A patch of exposed β-strand flanked by charged loops asks a binder to do several kinds of chemistry at once. Its backbone offers hydrogen bonds, its tyrosines and a leucine offer greasy surface, and its arginines and lysines give up their water only at a price. This patch belongs to the large ribosomal subunit protein mL49 from Schizosaccharomyces, and the binder is a 119-residue nanobody.

Target: MLFTRNCFGVLRHYSTGTSKSLPFIISRSKTANFPVYIDYKSGGNQVQTIIRRIEGDDNALLKKLITDLGISQADASINRLTKQISIKGNHSQRVKEWIQNHGF

Starting nanobody: QVQLVESGGGLVQAGGSLRLSCAASGSIFDDDIVGWYRQAPGKQRELVATIETKGEAVYADSVKGRFTISRDNAKNTVYLQMNSLKPEDTAVYYCRHEIFDDDRYASYWGQGTQVTVSS

This is the structural model for those sequences.
Amino acid sequence: MLFTRNCFGVLRHYSTGTSKSLPFIISRSKTANFPVYIDYKSGGNQVQTIIRRIEGDDNALLKKLITDLGISQADASINRLTKQISIKGNHSQRVKEWIQNHGF
Amino acid sequence: QVQLVESGGGLVQAGGSLRLSCAASGSIFDDDIVGWYRQAPGKQRELVATIETKGEAVYADSVKGRFTISRDNAKNTVYLQMNSLKPEDTAVYYCRHEIFDDDRYASYWGQGTQVTVSS
Repeated sequence: MLFTRNCFGVLRHYSTGTSKSLPFIISRSKTANFPVYIDYKSGGNQVQTIIRRIEGDDNALLKKLITDLGISQADASINRLTKQISIKGNHSQRVKEWIQNHGF
Repeated sequence: QVQLVESGGGLVQAGGSLRLSCAASGSIFDDDIVGWYRQAPGKQRELVATIETKGEAVYADSVKGRFTISRDNAKNTVYLQMNSLKPEDTAVYYCRHEIFDDDRYASYWGQGTQVTVSS
């Protein structure tokens, strides 16, 4: 509404996207799915969780994600050319819930 | 299953140009990354350029300004236009197609195409 906010940012409290001032964004896929994928390595004994569609500070994203999920830093990495985070193991469900809980 | 066929390699003089093609057969995907990689004899395979579904491209510093990656989604084909070629560009060039479908990841490689740049 043109006048509803005259001197304060009260309408900013009703944002449906990321309501937090996070330095990164994770976008849904074209089909509105979470951009979280499982790579079943050859032989099936080693799996990785891959997170795509990251914009902004991917280092901050990685740090917050592994801290919140209790994942060792040695098990997670960032590919700068593809802008993807890789995490050893199948963390797909936990990562999807984490993304949803942060409004992405 | 996706099959990838590279073409367009060959012998060219330094300063010349080549255009590589990577034609994919198989299912159409809503989210993918296609990359060109190269491997010179005795060296590790290195990423040259990538292009994602929307056409956004990223280049290695060694080829920036000389190579252009593009895609034609209707033909399921990705191209690498290589200009101002140098002898150090001599390598086998591989197309890689990474596909993100639902919650699954799959990666496919082509057979490679030889590029030889003579001085």

The structures and binding effects here are a model's educated guesses, with nothing measured. Numbering runs sequentially along each chain, without an antibody scheme.

At the start, the nanobody's CDR3 pairs with a target strand: Asp103 and Tyr105 make backbone hydrogen bonds with target Ile38, while Phe100 rests against target Tyr37 and Arg52. In CDR1, Asp31 forms salt bridges with target Arg52 and Arg53, and the nanobody's Leu47 and Val58 cover target Leu81. Each step makes swaps in the best nanobody so far, the template.

## Step 1: Positions 100 and 103

Predicted binding after Phe100 to His and Asp103 to Glu is reduced. The old residues supply packing on target Tyr37 and Arg52 and backbone pairing with Ile38. The variant has no reliable pose, so neither swap can be singled out.

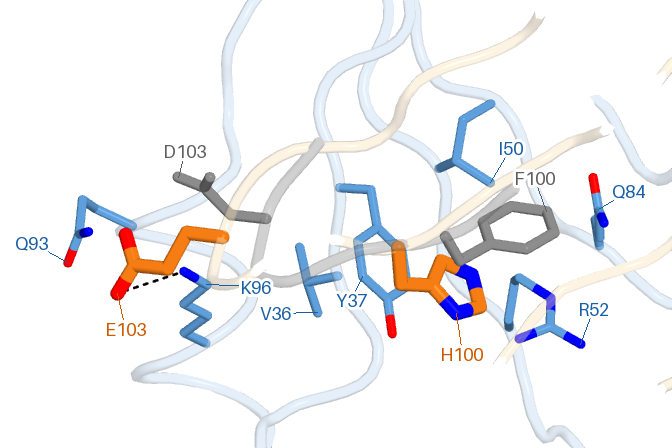
Phe100 to His and Asp103 to Glu near target Tyr37 and Arg52, with old side chains gray, new ones orange and target residues blue. In every panel, a dashed line is a polar contact in that particular model; a bond that most other predictions lack is treated as absent in the text.

## Step 2: Positions 102 and 103

Asp102 to Tyr with Asp103 to Val makes predicted binding weaker. Asp102 only grazes target Asn33, Val36 and Tyr37, while its neighbor pairs with the strand. The model cannot place this variant confidently either, leaving the cause open.

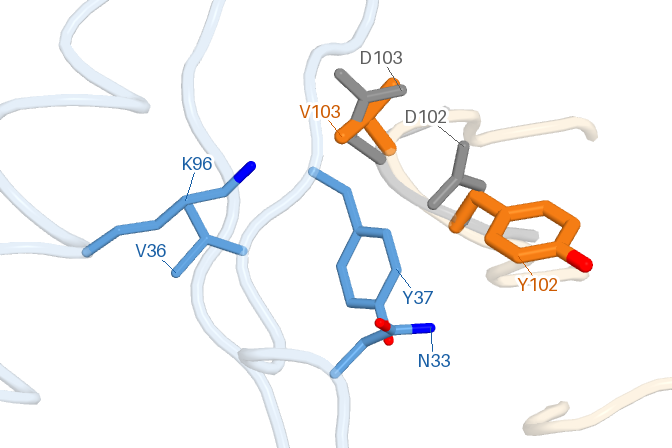
Asp102 to Tyr and Asp103 to Val, with target Asn33, Val36 and Tyr37.

## Step 3: Position 32

Once Asp32 to Tyr is in the sequence, affinity is expected to be about the same. Neither side chain at this CDR1 position keeps hold of the target, which probably explains the indifference.

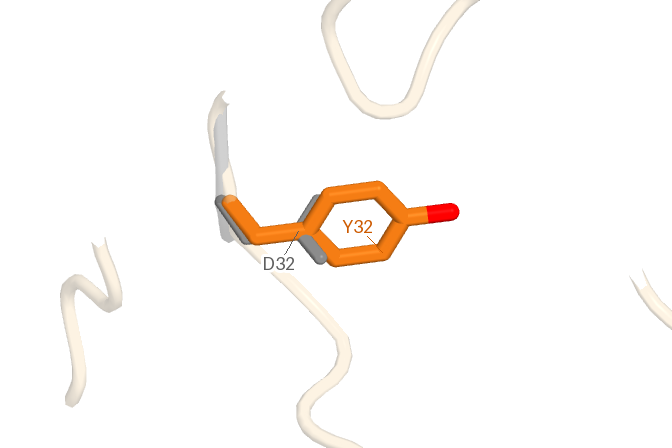
Asp32 to Tyr, with no target residue close enough to draw.

## Step 4: Positions 100 and 105

Benchmarked against the template, Phe100 to Glu with Tyr105 to Phe ranks about level for predicted binding. The pose shifts. Glu100 hydrogen-bonds to target Tyr37 and takes over the salt bridges to Arg52 and Arg53 that Asp31 loses. Phe105 leaves target Ile38, Asp39 and Ile50 to lie against Tyr37, Arg52 and Gln84, much as Phe100 did. The gains and losses seem to cancel.

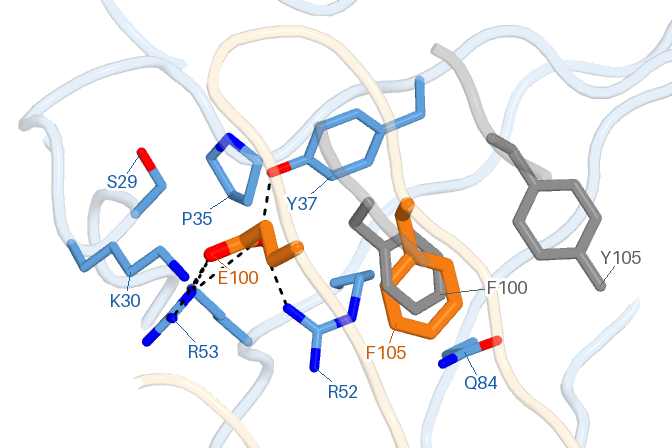
Phe100 to Glu and Tyr105 to Phe, with target Tyr37, Arg52, Arg53 and Gln84.

## Step 5: Position 105

I'd call Tyr105 to His a predicted loser for binding. The tyrosine pairs with target Ile38 and leans on Asp39 and Ile50. A smaller, more polar ring may fit there less well, but no dependable pose emerges to check that.

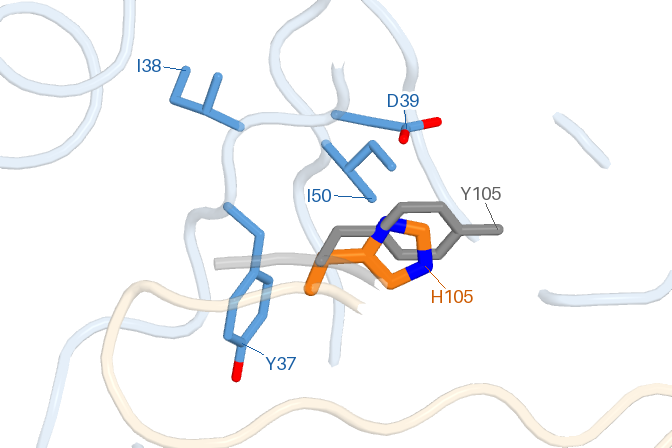
Tyr105 to His, with target Ile38, Asp39 and Ile50.

## Step 6: Position 102

Modelled binding after Asp102 to Gly is improved. Glycine merely brushes target Tyr37, where aspartate also skimmed Asn33 and Val36, and the nanobody's Thr53 now meets target Lys30. Shedding an unpartnered charge from an acidic loop may be the benefit. Gly102 joins the template.

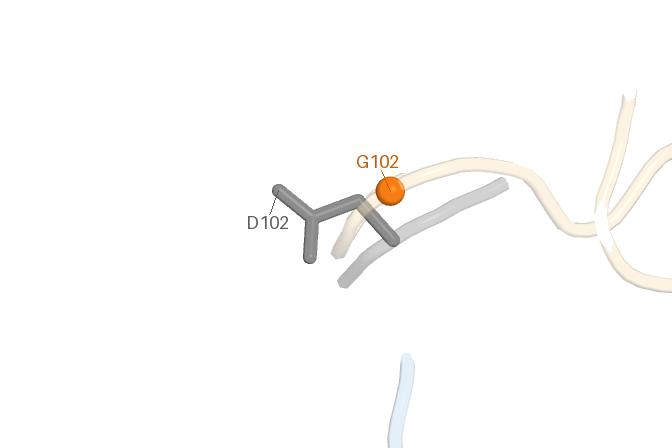
Asp102 to Gly, with the old binder laid onto the new pose and no target residue near enough to draw.

## Step 7: Positions 101 and 105

Asp101 to Val with Tyr105 to Lys makes predicted binding little different. Position 101 stays at the fringe of target Tyr37. Lys105 keeps the Ile38 backbone bond and gains a salt bridge to target Asp39, but leaves Ile50. An exposed salt bridge competes with water, so it may only repay the lost packing. The template stands.

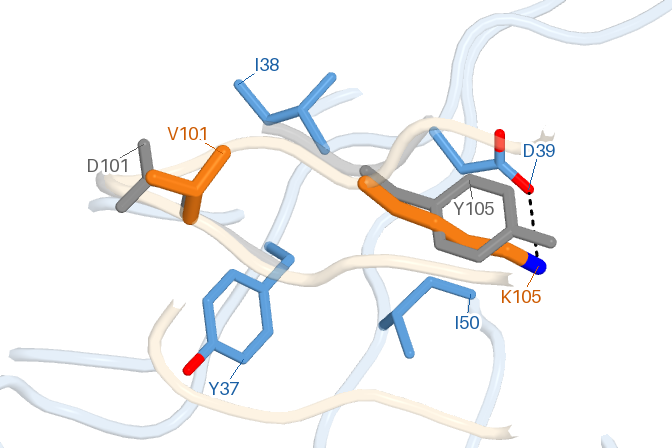
Asp101 to Val and Tyr105 to Lys, with target Tyr37, Ile38, Asp39 and Ile50.

## Step 8: Position 26

With Gly26 to Arg in the sequence, computed affinity is essentially unchanged. This CDR1 position has no lasting target contact in either form. The pose does move, giving the nanobody's Glu52 a salt bridge to target Arg52 and taking its Thr53 off target Lys30, but to no net effect.

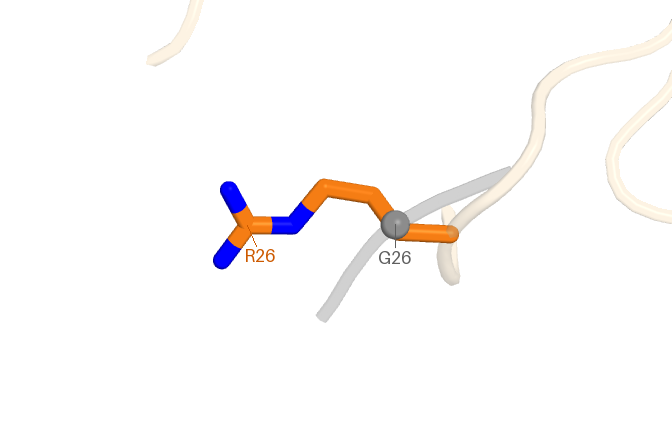
Gly26 to Arg, with the old binder laid onto the new pose and no target residue in range.

## Step 9: Position 105

Against the template, Tyr105 to Met ranks higher for predicted binding. Methionine keeps the backbone bond to target Ile38 and the packing on Asp39, while letting go of Ile50.

The gains appear in CDR2 as the pose shifts. Thr50 settles against target Leu81 and hydrogen-bonds to its backbone, Glu56 forms a salt bridge with target Lys83, and Lys54 escapes the like charge of target Arg53. A flexible, nonpolar side chain plausibly lets the whole nanobody seat better. Met105 is carried forward.

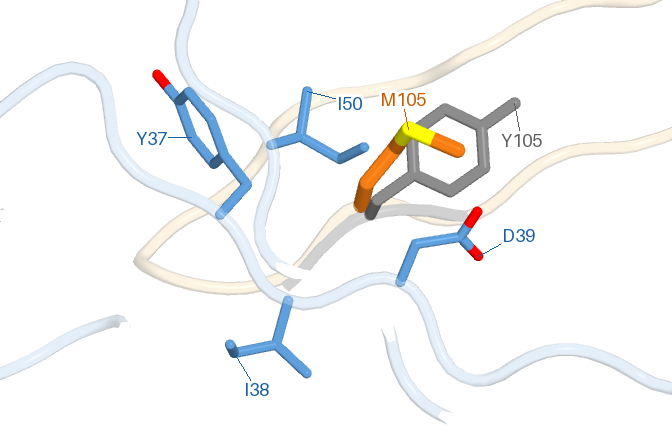
Tyr105 to Met, with target Tyr37, Ile38, Asp39 and Ile50.

## Step 10: Position 33

I'd call Ile33 to Arg a loser for binding, as modelled. In CDR1, isoleucine packs against target Arg52. Arginine reaches target Thr82 and hydrogen-bonds to Gln84, but puts a positive charge beside Arg52. That repulsion, plus the loss of the Thr50 and Glu56 contacts, likely outweighs the gains.

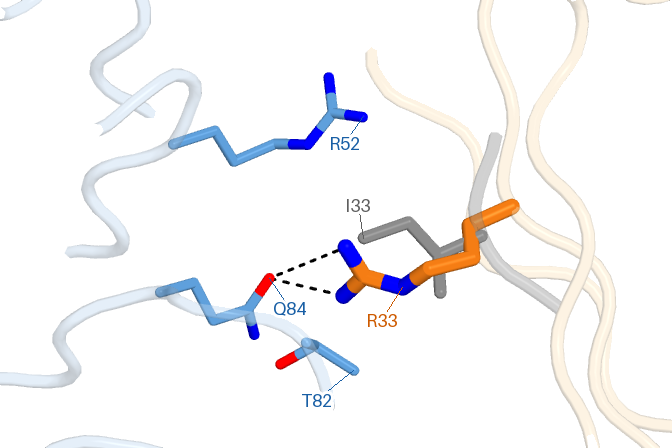
Ile33 to Arg, with target Arg52, Thr82 and Gln84.

## Step 11: Position 100

Predicted binding after Phe100 to Tyr is sharply reduced. The ring still lies on target Tyr37 and Arg52, and its hydroxyl bonds to Gln84. However, the nanobody's Glu98 loses its own bond to Gln84, Thr50 stops packing on target Leu81, and Lys54 is back near target Arg53. The new hydrogen bond seems to displace a better arrangement.

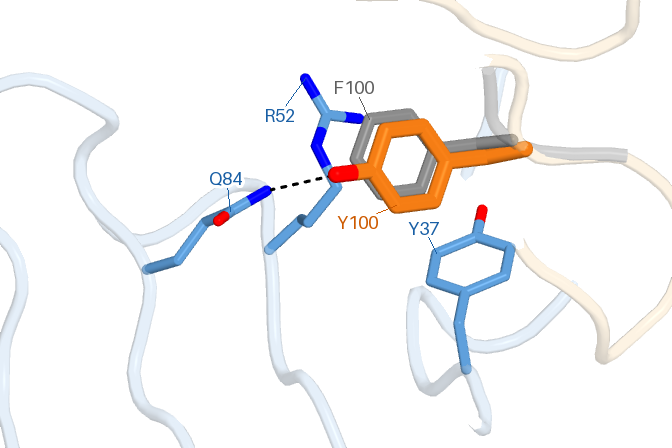
Phe100 to Tyr, with target Tyr37, Arg52 and Gln84.

## Step 12: Positions 54 and 106

Lys54 to Glu with Ala106 to Arg makes predicted binding stronger. Lys54 has no steady partner, whereas Glu54 forms a salt bridge with target Lys30. Position 106 in CDR3 stays clear of the target before and after. Charge matching in CDR2 is the natural explanation, though the swaps are not tested apart. Both enter the template.

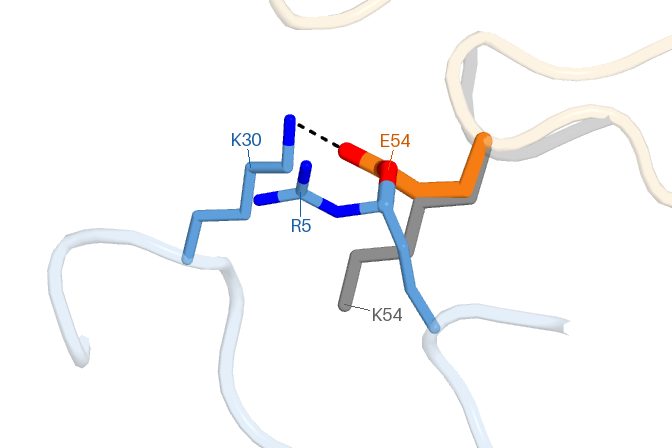
Lys54 to Glu near target Arg5 and Lys30, with the old binder laid onto the new pose.

## Step 13: Positions 56 and 103

Once Glu56 to Tyr and Asp103 to Ile are in, affinity is expected to be much lower. Tyr56 gives up the salt bridge to target Lys83 and finds no replacement, while Ile103 preserves the backbone bond to Ile38. The missing charge pair is the visible loss, but either swap could contribute.

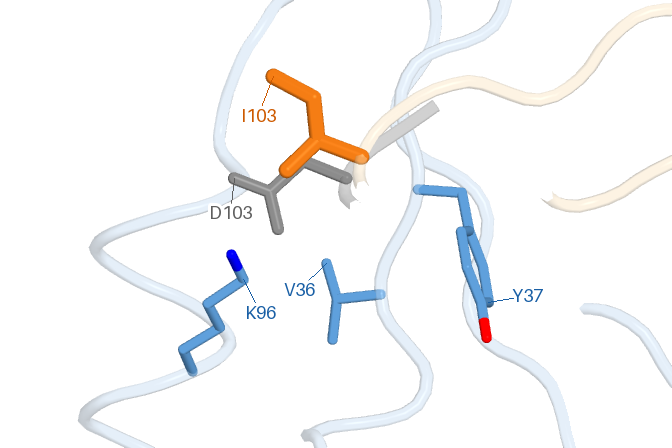
Asp103 to Ile, with target Val36, Tyr37 and Lys96.

## Step 14: Position 102

Benchmarked against the template, Gly102 to Leu ranks about equally for predicted binding. Both residues only skim target Tyr37. This suggests that the earlier gain here owes more to removing aspartate than to glycine's flexibility. Gly102 stays.

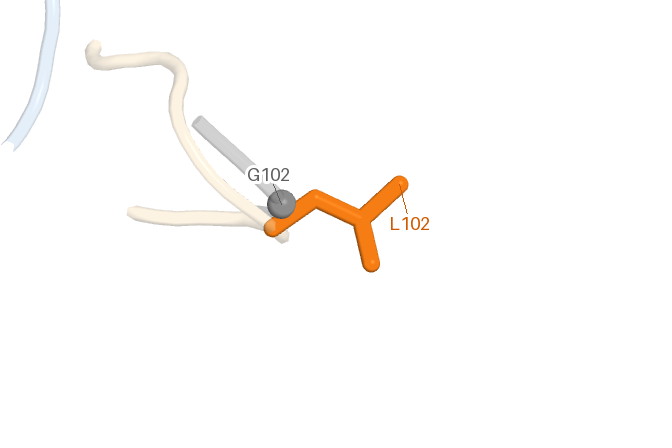
Gly102 to Leu, with no target residue close enough to show.

## Step 15: Position 100

I'd call Phe100 to Gln a heavy loser for predicted binding, and the variant has no trustworthy pose. Glutamine lacks the flat face that phenylalanine lays against target Tyr37 and Arg52, and presumably cannot compensate with charge as glutamate did in step 4.

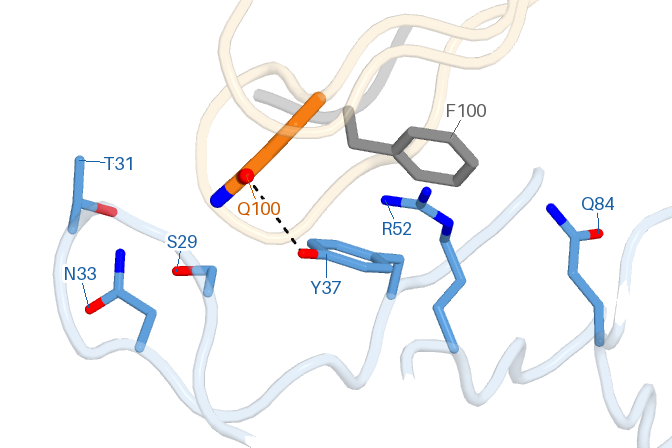
Phe100 to Gln, with target Tyr37, Arg52 and Gln84.

## Step 16: Positions 98 and 104

Computed binding after Glu98 to Tyr and Arg104 to His is greatly reduced. In CDR3, Tyr98 trades a hydrogen bond to target Gln84 for packing on Thr82, while His104 still rests on target Tyr40. The lost bond is a suspect, but histidine may also be a poor substitute for arginine's long side chain.

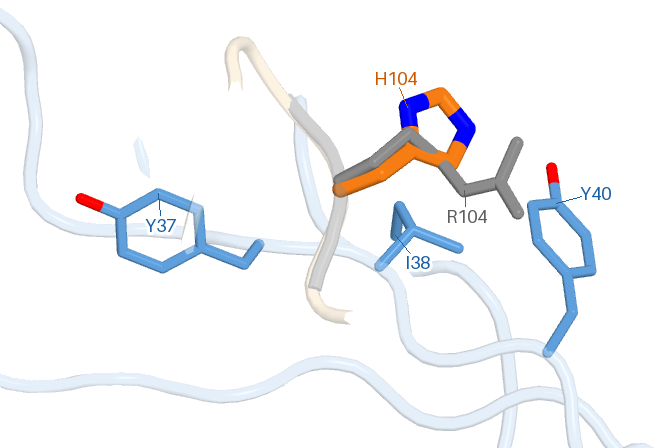
Arg104 to His, with target Tyr37, Ile38 and Tyr40.

## Step 17: Positions 50 and 59

Thr50 to Ser with Tyr59 to Leu makes predicted binding far weaker. Ser50 loses threonine's packing and hydrogen bond at target Leu81, only brushing Thr82, and Glu56 parts from target Lys83. Position 59 hardly reaches Leu81 either way. Threonine's methyl group may hold its hydroxyl in place, although the paired swap leaves that unproven.

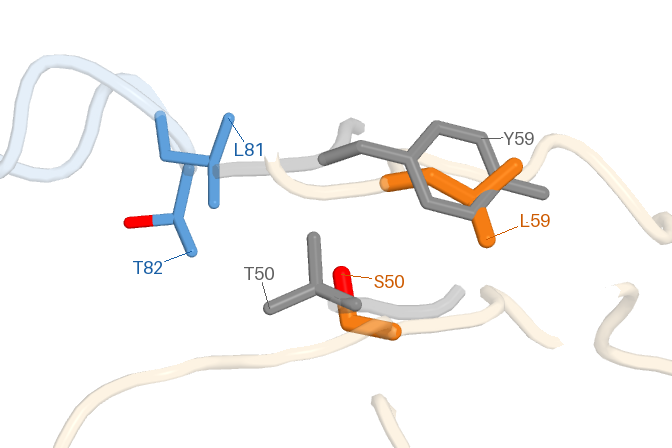
Thr50 to Ser and Tyr59 to Leu, with target Leu81 and Thr82.

## What this target wants

The best design is the template from step 12, carrying Lys54 to Glu, Asp102 to Gly, Tyr105 to Met and Ala106 to Arg. Its predicted binding is far better than the starting nanobody's, with moderate confidence in the interface.

Final nanobody: QVQLVESGGGLVQAGGSLRLSCAASGSIFDDDIVGWYRQAPGKQRELVATIETEGEAVYADSVKGRFTISRDNAKNTVYLQMNSLKPEDTAVYYCRHEIFDGDRMRSYWGQGTQVTVSS

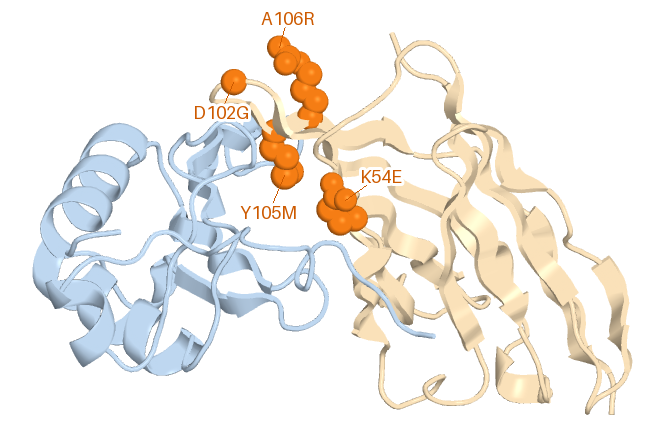
The final complex, with the target pale blue, the binder pale orange and the changed side chains as orange spheres.

The predictions favor a CDR3 whose backbone pairs with target Ile38 through positions 103 and 105. They prefer flexible, nonpolar methionine at 105 and phenylalanine at 100, against target Tyr37 and Arg52. Position 102 does well with uncharged glycine or leucine. Glu98 facing target Gln84, Arg104 on target Tyr40 and Asp103 look worth keeping, though each is only ever changed as part of a pair.

Around that core, the predictions favor acids facing the target's positive charges: Asp31 for Arg52 and Arg53, Glu54 for Lys30, and Glu56 for Lys83. Target Leu81 is best served by nonpolar cover from the nanobody's Leu47 and Val58, together with Thr50's packing and hydrogen bond.

They disfavor a positive charge at nanobody position 33, histidine at 105, and tyrosine or glutamine at 100. Above all, they warn against buying a new contact at the cost of those that hold CDR2 against target Leu81 and Lys83.